Mutating an antibody Fv against ribonuclease P protein component 1

The starting design was an antibody Fv directed at ribonuclease P protein component 1 from a Euryarchaeota archaeon. All structures and binding effects here were computed, so experiments might show something different.

Target: MSDIINLPWLSHEISITDSSDPGLIGISGKVINETRRTIEVRTRSSEIIIPKDIVTFTINSEREIVGSSVTQRPEDRIGRRYH

Starting design: VH: EVQLQESGPGLVKPSQSLSLTCTVTGYSITEPGTWNWLRQLPGNKLEWMGYIRYSGRTRYNPSLKRRISITRDTSKNQFFLQLNSVTTEDTATYYCARFNYGREDRDDYWGQGTSVTVSS VL: DIQMTQTTSSLSASLGDRVTISCRASQDIRNRLNWYQQKPDGTVKLLIYYTNNLQSGVPSRFSGSGSGTDYSLTISNLDQDDIATYFCQQFLTFPLTFGGGTKLEIK

The predicted pose of the binder on its target:
Amino acid sequence: MSDIINLPWLSHEISITDSSDPGLIGISGKVINETRRTIEVRTRSSEIIIPKDIVTFTINSEREIVGSSVTQRPEDRIGRRYH
Amino acid sequence: EVQLQESGPGLVKPSQSLSLTCTVTGYSITEPGTWNWLRQLPGNKLEWMGYIRYSGRTRYNPSLKRRISITRDTSKNQFFLQLNSVTTEDTATYYCARFNYGREDRDDYWGQGTSVTVSS
Amino acid sequence: DIQMTQTTSSLSASLGDRVTISCRASQDIRNRLNWYQQKPDGTVKLLIYYTNNLQSGVPSRFSGSGSGTDYSLTISNLDQDDIATYFCQQFLTFPLTFGGGTKLEIK
């Protein structure tokens, strides 16, 4: 079973669908790095670091991910059981 | 071209609920974006009321507490405002709007506004 | 909540003039500031986003500037079509908040 939440996100498209920071809503681009608490995104004009815990987003236009639920390192997230 | 149009009763009695419809053409409300309600109170006071996201989740202005509900019907490409327990202070012109706040792309569309008076 | 203040509620100017409309935020909003135009018939358009970016279809005689708490909209070569009320709006945090508006009249 290949849920996007358990797959690598590096080099895939991300889209921010909601945030407590209004300026992040609608940002999209390629994931160029991921840490425990952040996702780094290359947009058309810049590279930005987005805190996971204040956003809801999609990877490759798949289901929405609540960023506060995925505050793990990538290697831990991929093996983690989510409900 | 994307168009938004507000509709609903222009007169509502105090203590009743205000219900408005935003009909969207030229863009699906299930595509990315936030679908907002705003109002302009007397004295040019513009107030953001809240939104429903294309996924169906909502965010509300705390000033409206639990009086507000924003819902949608995707089959009709419409979203709705319900404001409960209205008073004369809710007399305003109501707008629906699509916002996308991303720094590189701005798709900002407003309806023409609809006047609502709260009066006995 | 972040309060947005436009101390000038009404401004009168002549065709061809250059006018500046001011907006002050109650705290640093780090350039998260939009300008909207409301025509007399009530229709609203975005003019400037993120302090100084011109929205598509907006004449280049509109421009925005500012930082921190102080922001401005400048309209050059005033045209009859510019009769409107102009609102600033912050998007640093929710709830989104607007200034009280500045009504521009052509004398």

Residues are numbered sequentially along each chain, and those without a VH or VL label belong to the target. CDR-H2 faced the strand carrying T17 and D18: VH Y51, R53 and R59 made polar contacts with D18, and VH Y54 rested against T17. In CDR-L3, VL F91, F94 and L96 covered the stretch from S20 to I25, which includes a short helical turn. From CDR-H3, VH Y101 and G102 met I25, while VH E104 and D105 reached the loop around R44. Each candidate was compared with the parent sequence, the best design up to that point.

1. VH Y101 lay against P22 and I25 and shared a backbone hydrogen bond with I25. Y to E at position 101 gave no appreciable change in predicted binding, and the parent stayed. Glutamate lost the ring's packing but kept the backbone bond, suggesting that the ring contributed little.

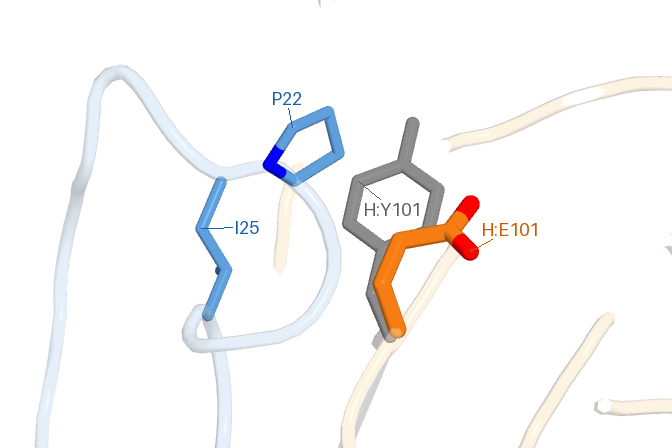
VH Y to E at position 101 beside target P22 and I25, with the old side chain gray, the new one orange and target residues blue. In every panel, a dashed line is a polar contact in that particular model; a bond that most other predictions lack is treated as absent in the text.

2. This candidate combined D to N at VH position 105, which had a salt bridge to R44, with F to S at VL position 94, which touched S20, P22 and I25. It was predicted to associate far less readily and was dropped. No reliable binding pose emerged. Losing the charge, the ring or both could have been responsible.

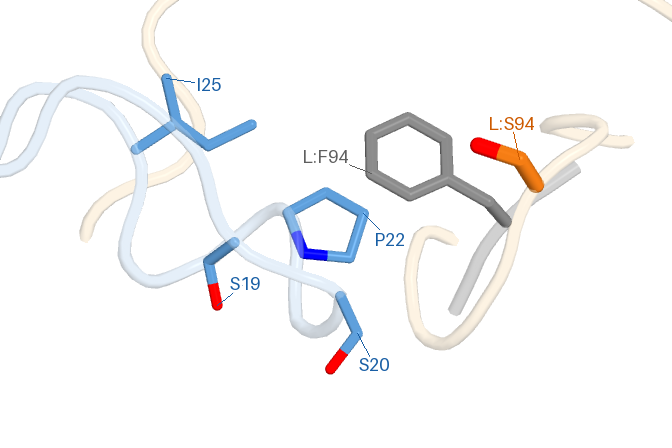
VL F to S at position 94, with target S19, S20, P22 and I25.

3. F to R at VL position 94 replaced the same ring over S20, P22 and I25. Introducing it sharply lowered predicted affinity, and the parent stood. Again the complex could not be modelled with confidence. A flexible, charged side chain probably made a poor cover for the nonpolar surfaces of proline and isoleucine.

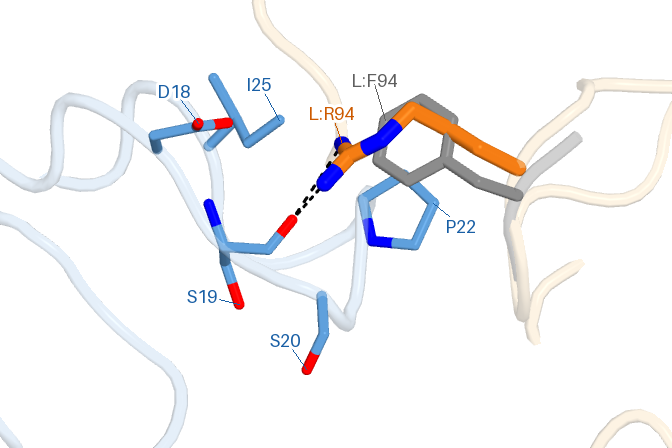
VL F to R at position 94, with target D18, S19, S20, P22 and I25.

4. Y to P at VH position 51 removed a hydrogen bond to D18. Predicted binding was about the same, and the mutation was not kept. Proline made no lasting contact, and the VH G102 bond to I25 and VH D105 bridge to R44 disappeared. A new salt bridge from VH R57 to D18 may have compensated.

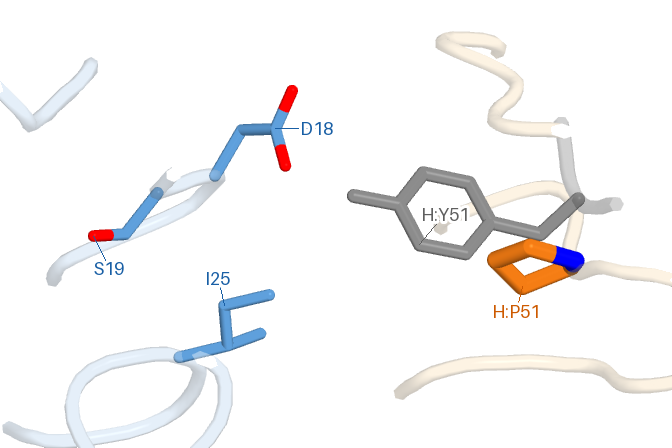
VH Y to P at position 51, with target D18, S19 and I25.

5. F to W at VL position 94 enlarged the ring over S20, P22 and I25. The variant was predicted to associate more readily and became the parent sequence. Tryptophan kept those contacts and added a hydrogen bond to the S19 backbone. VH R103 settled against G23 and I27, while VH G102 lost its bond to I25. Indole likely suited this site because it offers both a broad nonpolar face and an NH donor.

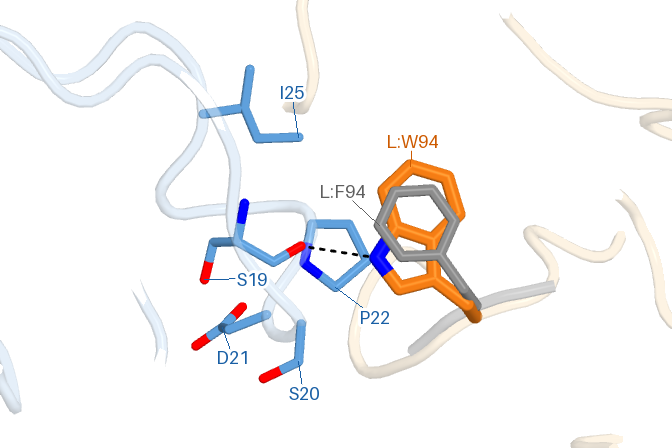
VL F to W at position 94, with target S19, S20, D21, P22 and I25.

6. R to K at VH position 59 came with W to F at VL position 94. Both old residues bonded to the S19 backbone, and the arginine also paired with D18. Together the mutations greatly lowered predicted affinity and were rejected. Lysine kept the salt bridge and phenylalanine still covered P22 and I25, but neither held S19, a plausible cause of the decline.

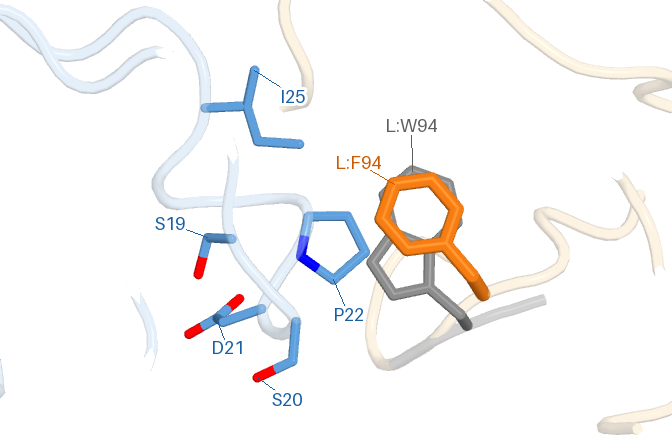
VL W to F at position 94, with target S19, S20, D21, P22 and I25.

7. VH S55 only grazed E64. S to D at position 55 made a worse predicted binder and was set aside. Aspartate placed a negative charge beside E64, and repulsion probably outweighed a new salt bridge from VH R57 to that glutamate.

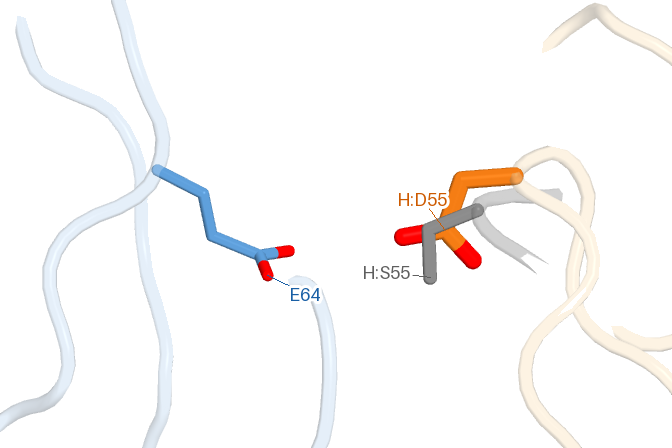
VH S to D at position 55, with target E64.

8. F to Q at VL position 91 replaced a ring resting on G23. This variant was expected to associate less readily and was not retained. Glutamine only brushed P22 and G23, and VH R103 lost G23 and I27, although VH R53 gained contact with T17. The ring may have helped support the neighbouring loops.

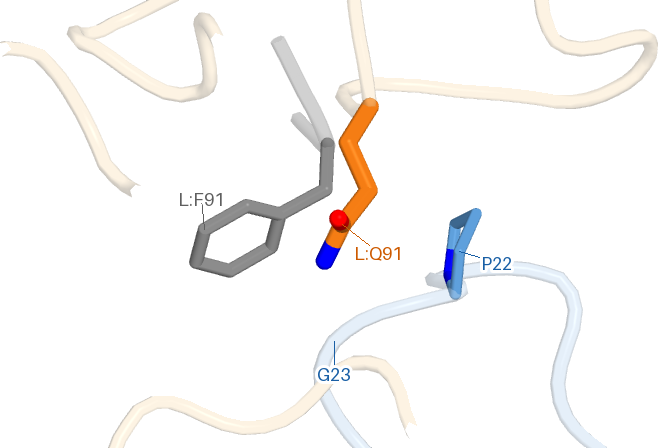
VL F to Q at position 91, with target P22 and G23.

9. R to S at VH position 59, which bonded to D18 and S19, accompanied L to H at VL position 92, which skimmed D21 and P22. The pair cut predicted affinity steeply and was discarded. Serine made no steady contact, histidine stayed peripheral, and VH R103 left G23 and I27. The missing arginine seemed the likelier cause, though it was not tested alone.

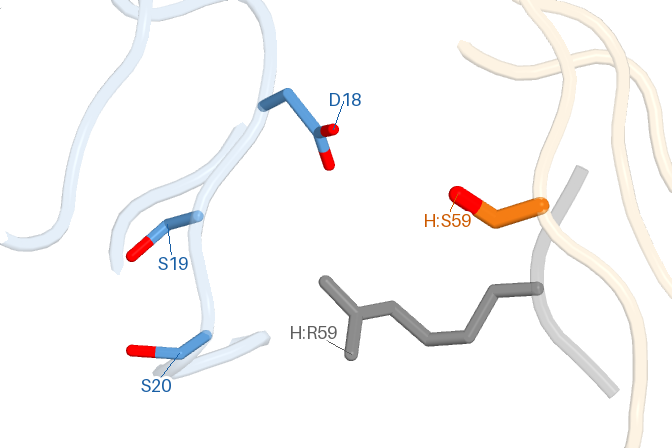
VH R to S at position 59, with target D18, S19 and S20.

10. W to V at VL position 94 removed the indole that bonded to S19 and covered S20, P22 and I25. The result was a far worse predicted binder with no dependable pose, so tryptophan stayed. Valine is nonpolar, but it was probably too short to span the patch, and its side chain cannot donate a hydrogen bond.

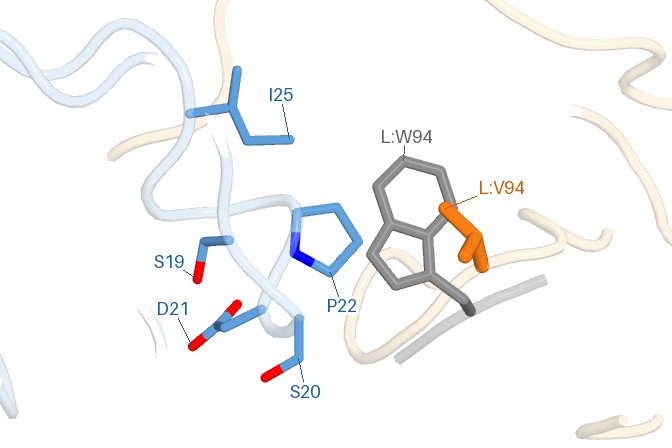
VL W to V at position 94, with target S19, S20, D21, P22 and I25.

11. Y to P at VH position 54, which touched T17, was paired with L to R at VL position 96, which touched P22. The variant was predicted to associate less readily and was dropped. Neither new residue engaged the target steadily, and VH R103 lost its packing. New contacts from VH R53 to T17 and from VH S55 and R57 to E64 apparently did not make up the loss.

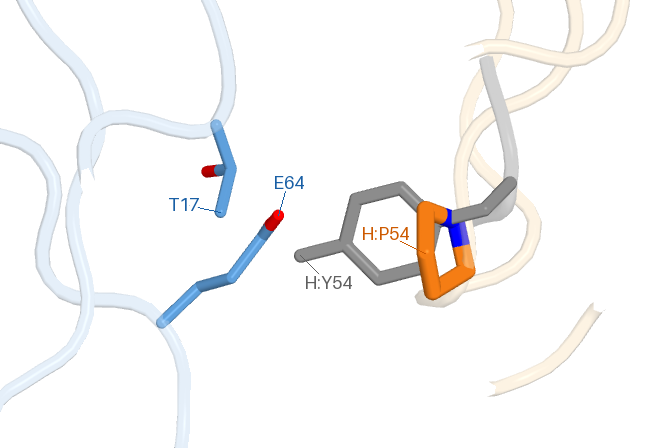
VH Y to P at position 54, with target T17 and E64.

12. In VH, S to A at position 55, at the edge of E64, joined Y to R at position 101, over P22 and I25. Introducing both left predicted affinity about level, and the parent stayed. Both new residues made only glancing contacts, and VH R103 lost G23. Position 101 again appeared tolerant, and alanine presumably avoided the repulsion that aspartate had brought to position 55.

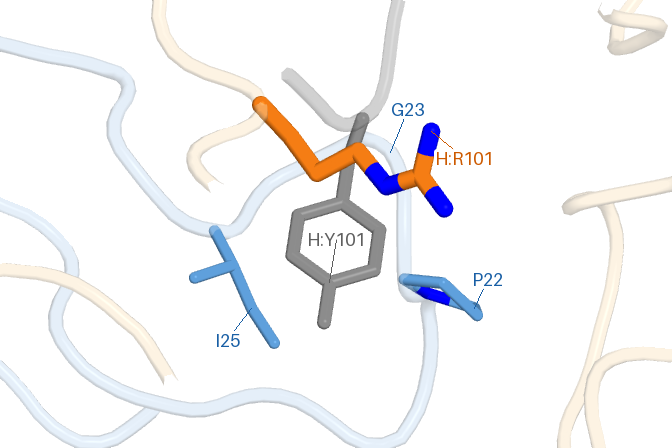
VH Y to R at position 101, with target P22, G23 and I25.

13. VH T34, in CDR-H1, lightly touched I25. T to Y at position 34 produced a worse predicted binder and was rejected. Tyrosine packed against I25 and bonded to the T17 backbone, while VH R53 gained T17 and VH R57 gained E64. However, VH Y54 lost T17, VH Y101 lost P22 and VH R103 lost G23. The bulkier residue may have displaced its neighbours.

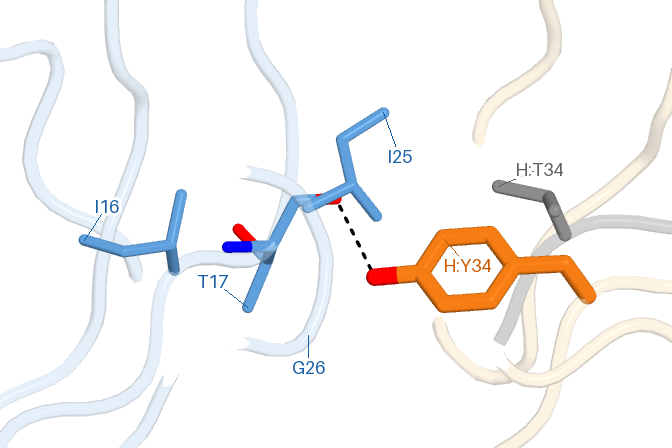
VH T to Y at position 34, with target I16, T17, I25 and G26.

14. In VH, R to T at position 53 removed salt bridges to D18 and E64, and Y to F at position 101 trimmed the ring over P22 and I25. This variant was predicted to associate more readily and became the parent sequence. Threonine still lay against D18, and phenylalanine against P22. VH T34 now packed against I25, while VH Y54 reached G26 and bonded to the I16 backbone. VH R103 and VL F91 lost their packing. The smaller threonine perhaps let CDR-H2 sit closer, but neither mutation was isolated.

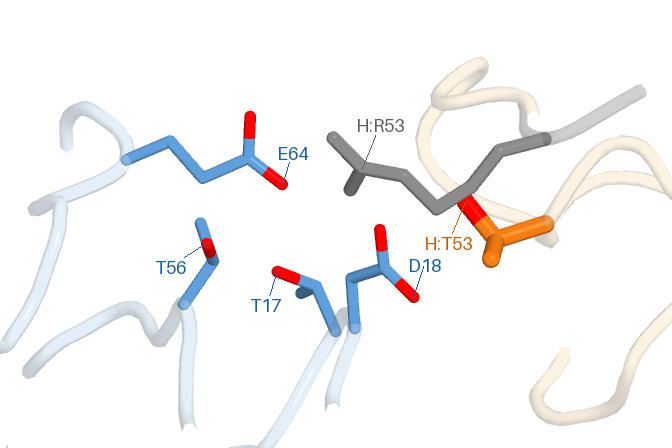
VH R to T at position 53, with target T17, D18, T56 and E64.

15. VH R57 now lay along D18 and T56 and bridged to E64. R to I at position 57 was combined with W to H at VL position 94, the residue holding S19, S20, P22 and I25. Introducing them markedly lowered predicted affinity, and neither was kept. Isoleucine preserved the packing against D18 and T56 but lost E64, and histidine reached only S20 and P22. Both losses may have mattered.

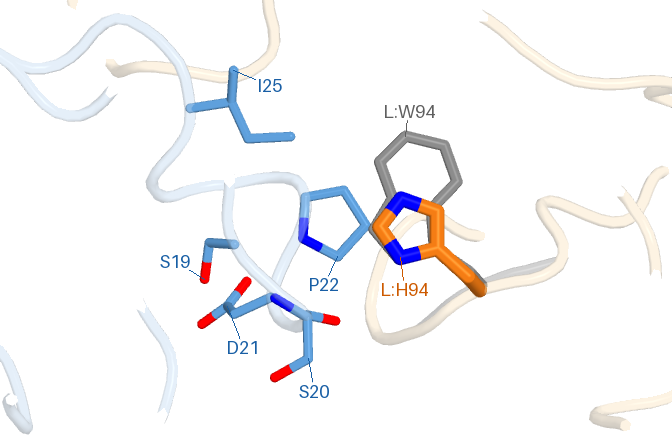
VL W to H at position 94, with target S19, S20, D21, P22 and I25.

16. F to H at VH position 101 and W to L at VL position 94 replaced rings that both touched P22. They yielded a far worse predicted binder, and the parent stood. Histidine kept P22 and VH R59 packed against D18, but leucine gave up S19, S20 and I25. Given the earlier tolerance at position 101, leucine was the stronger suspect.

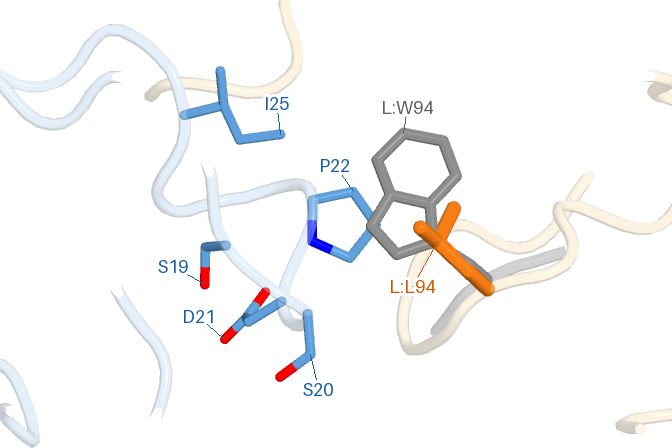
VL W to L at position 94, with target S19, S20, D21, P22 and I25.

17. R to K at VH position 59 and W to F at VL position 94 were tried on the newer parent, where both old residues still held S19. The variant was expected to associate less readily and was dropped. Lysine scarcely reached D18 or S19, and phenylalanine packed without a hydrogen bond. VH G102, VL F91 and VL L96 regained contacts, but VH T34 lost I25 and VH Y54 lost I16 and G26, suggesting that the S19 bonds helped position the Fv.

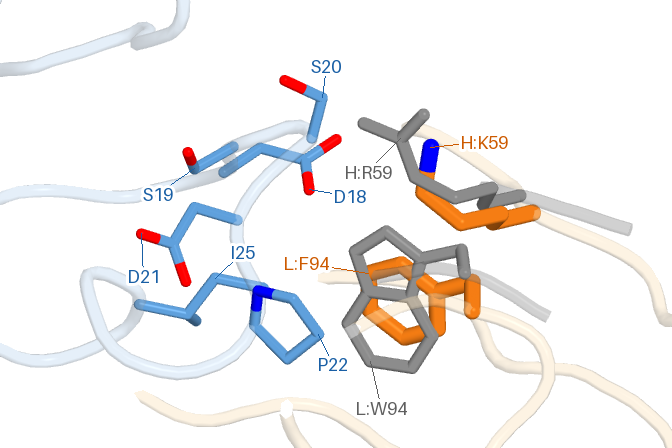
VL W to F at position 94 and VH R to K at position 59, with target D18, S19, S20, D21, P22 and I25.

18. VL F91 by now only skimmed P22. Introducing F to L at position 91 lowered predicted affinity, and the parent was retained. Leucine's own contacts were also slight. VH R57 bridged to D18 and VH F101 and G102 met I25, but VH T34 lost I25 and VH Y54 lost I16 and G26. The effect was probably indirect, through how the loops sat.

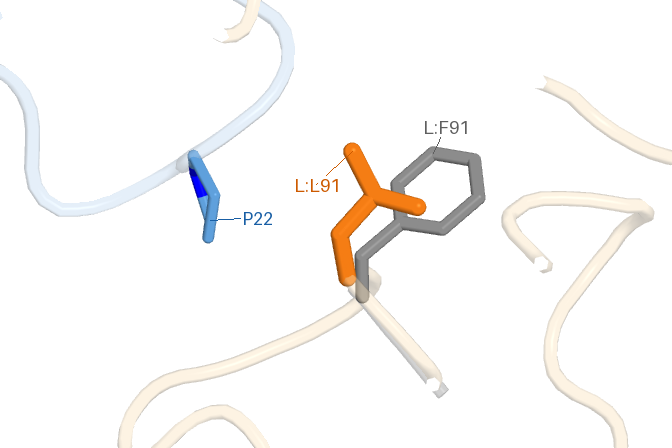
VL F to L at position 91, with target P22.

The best design carried F to W at VL position 94, R to T at VH position 53 and Y to F at VH position 101. Its interface was modelled with confidence, and it was predicted to bind far better than the starting design.

Final design: VH: EVQLQESGPGLVKPSQSLSLTCTVTGYSITEPGTWNWLRQLPGNKLEWMGYITYSGRTRYNPSLKRRISITRDTSKNQFFLQLNSVTTEDTATYYCARFNFGREDRDDYWGQGTSVTVSS VL: DIQMTQTTSSLSASLGDRVTISCRASQDIRNRLNWYQQKPDGTVKLLIYYTNNLQSGVPSRFSGSGSGTDYSLTISNLDQDDIATYFCQQFLTWPLTFGGGTKLEIK

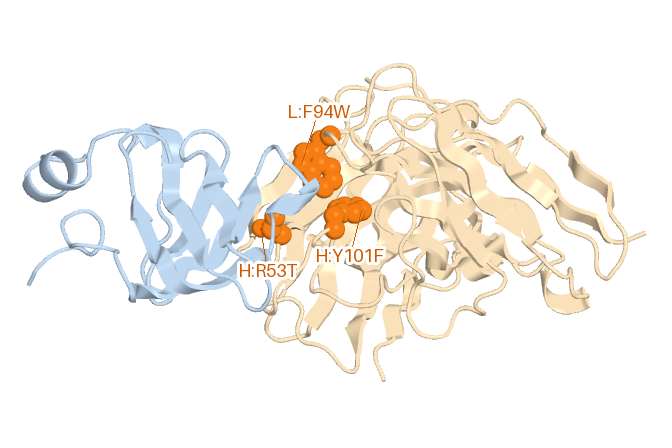
The whole final complex, with the target pale blue, the binder pale orange and side chains that differ from the start shown as orange spheres.

The predictions favored, above all, tryptophan at VL position 94, covering S20, P22 and I25 while bonding to the S19 backbone. Smaller or charged residues there fared worse. They also favored arginine at VH position 59, holding D18 and S19, and at VH position 57, facing E64, although these were changed only alongside other mutations. Threonine at VH position 53 with phenylalanine at VH position 101 accompanied a closer fit of VH Y54 against I16, T17 and G26. VH E104 bonded to T43 and S45 but was never varied, and VH positions 51 and 101 appeared tolerant. The predictions argued against an acid at VH position 55, a bulky tyrosine at VH position 34, and giving up the ring at VL position 91.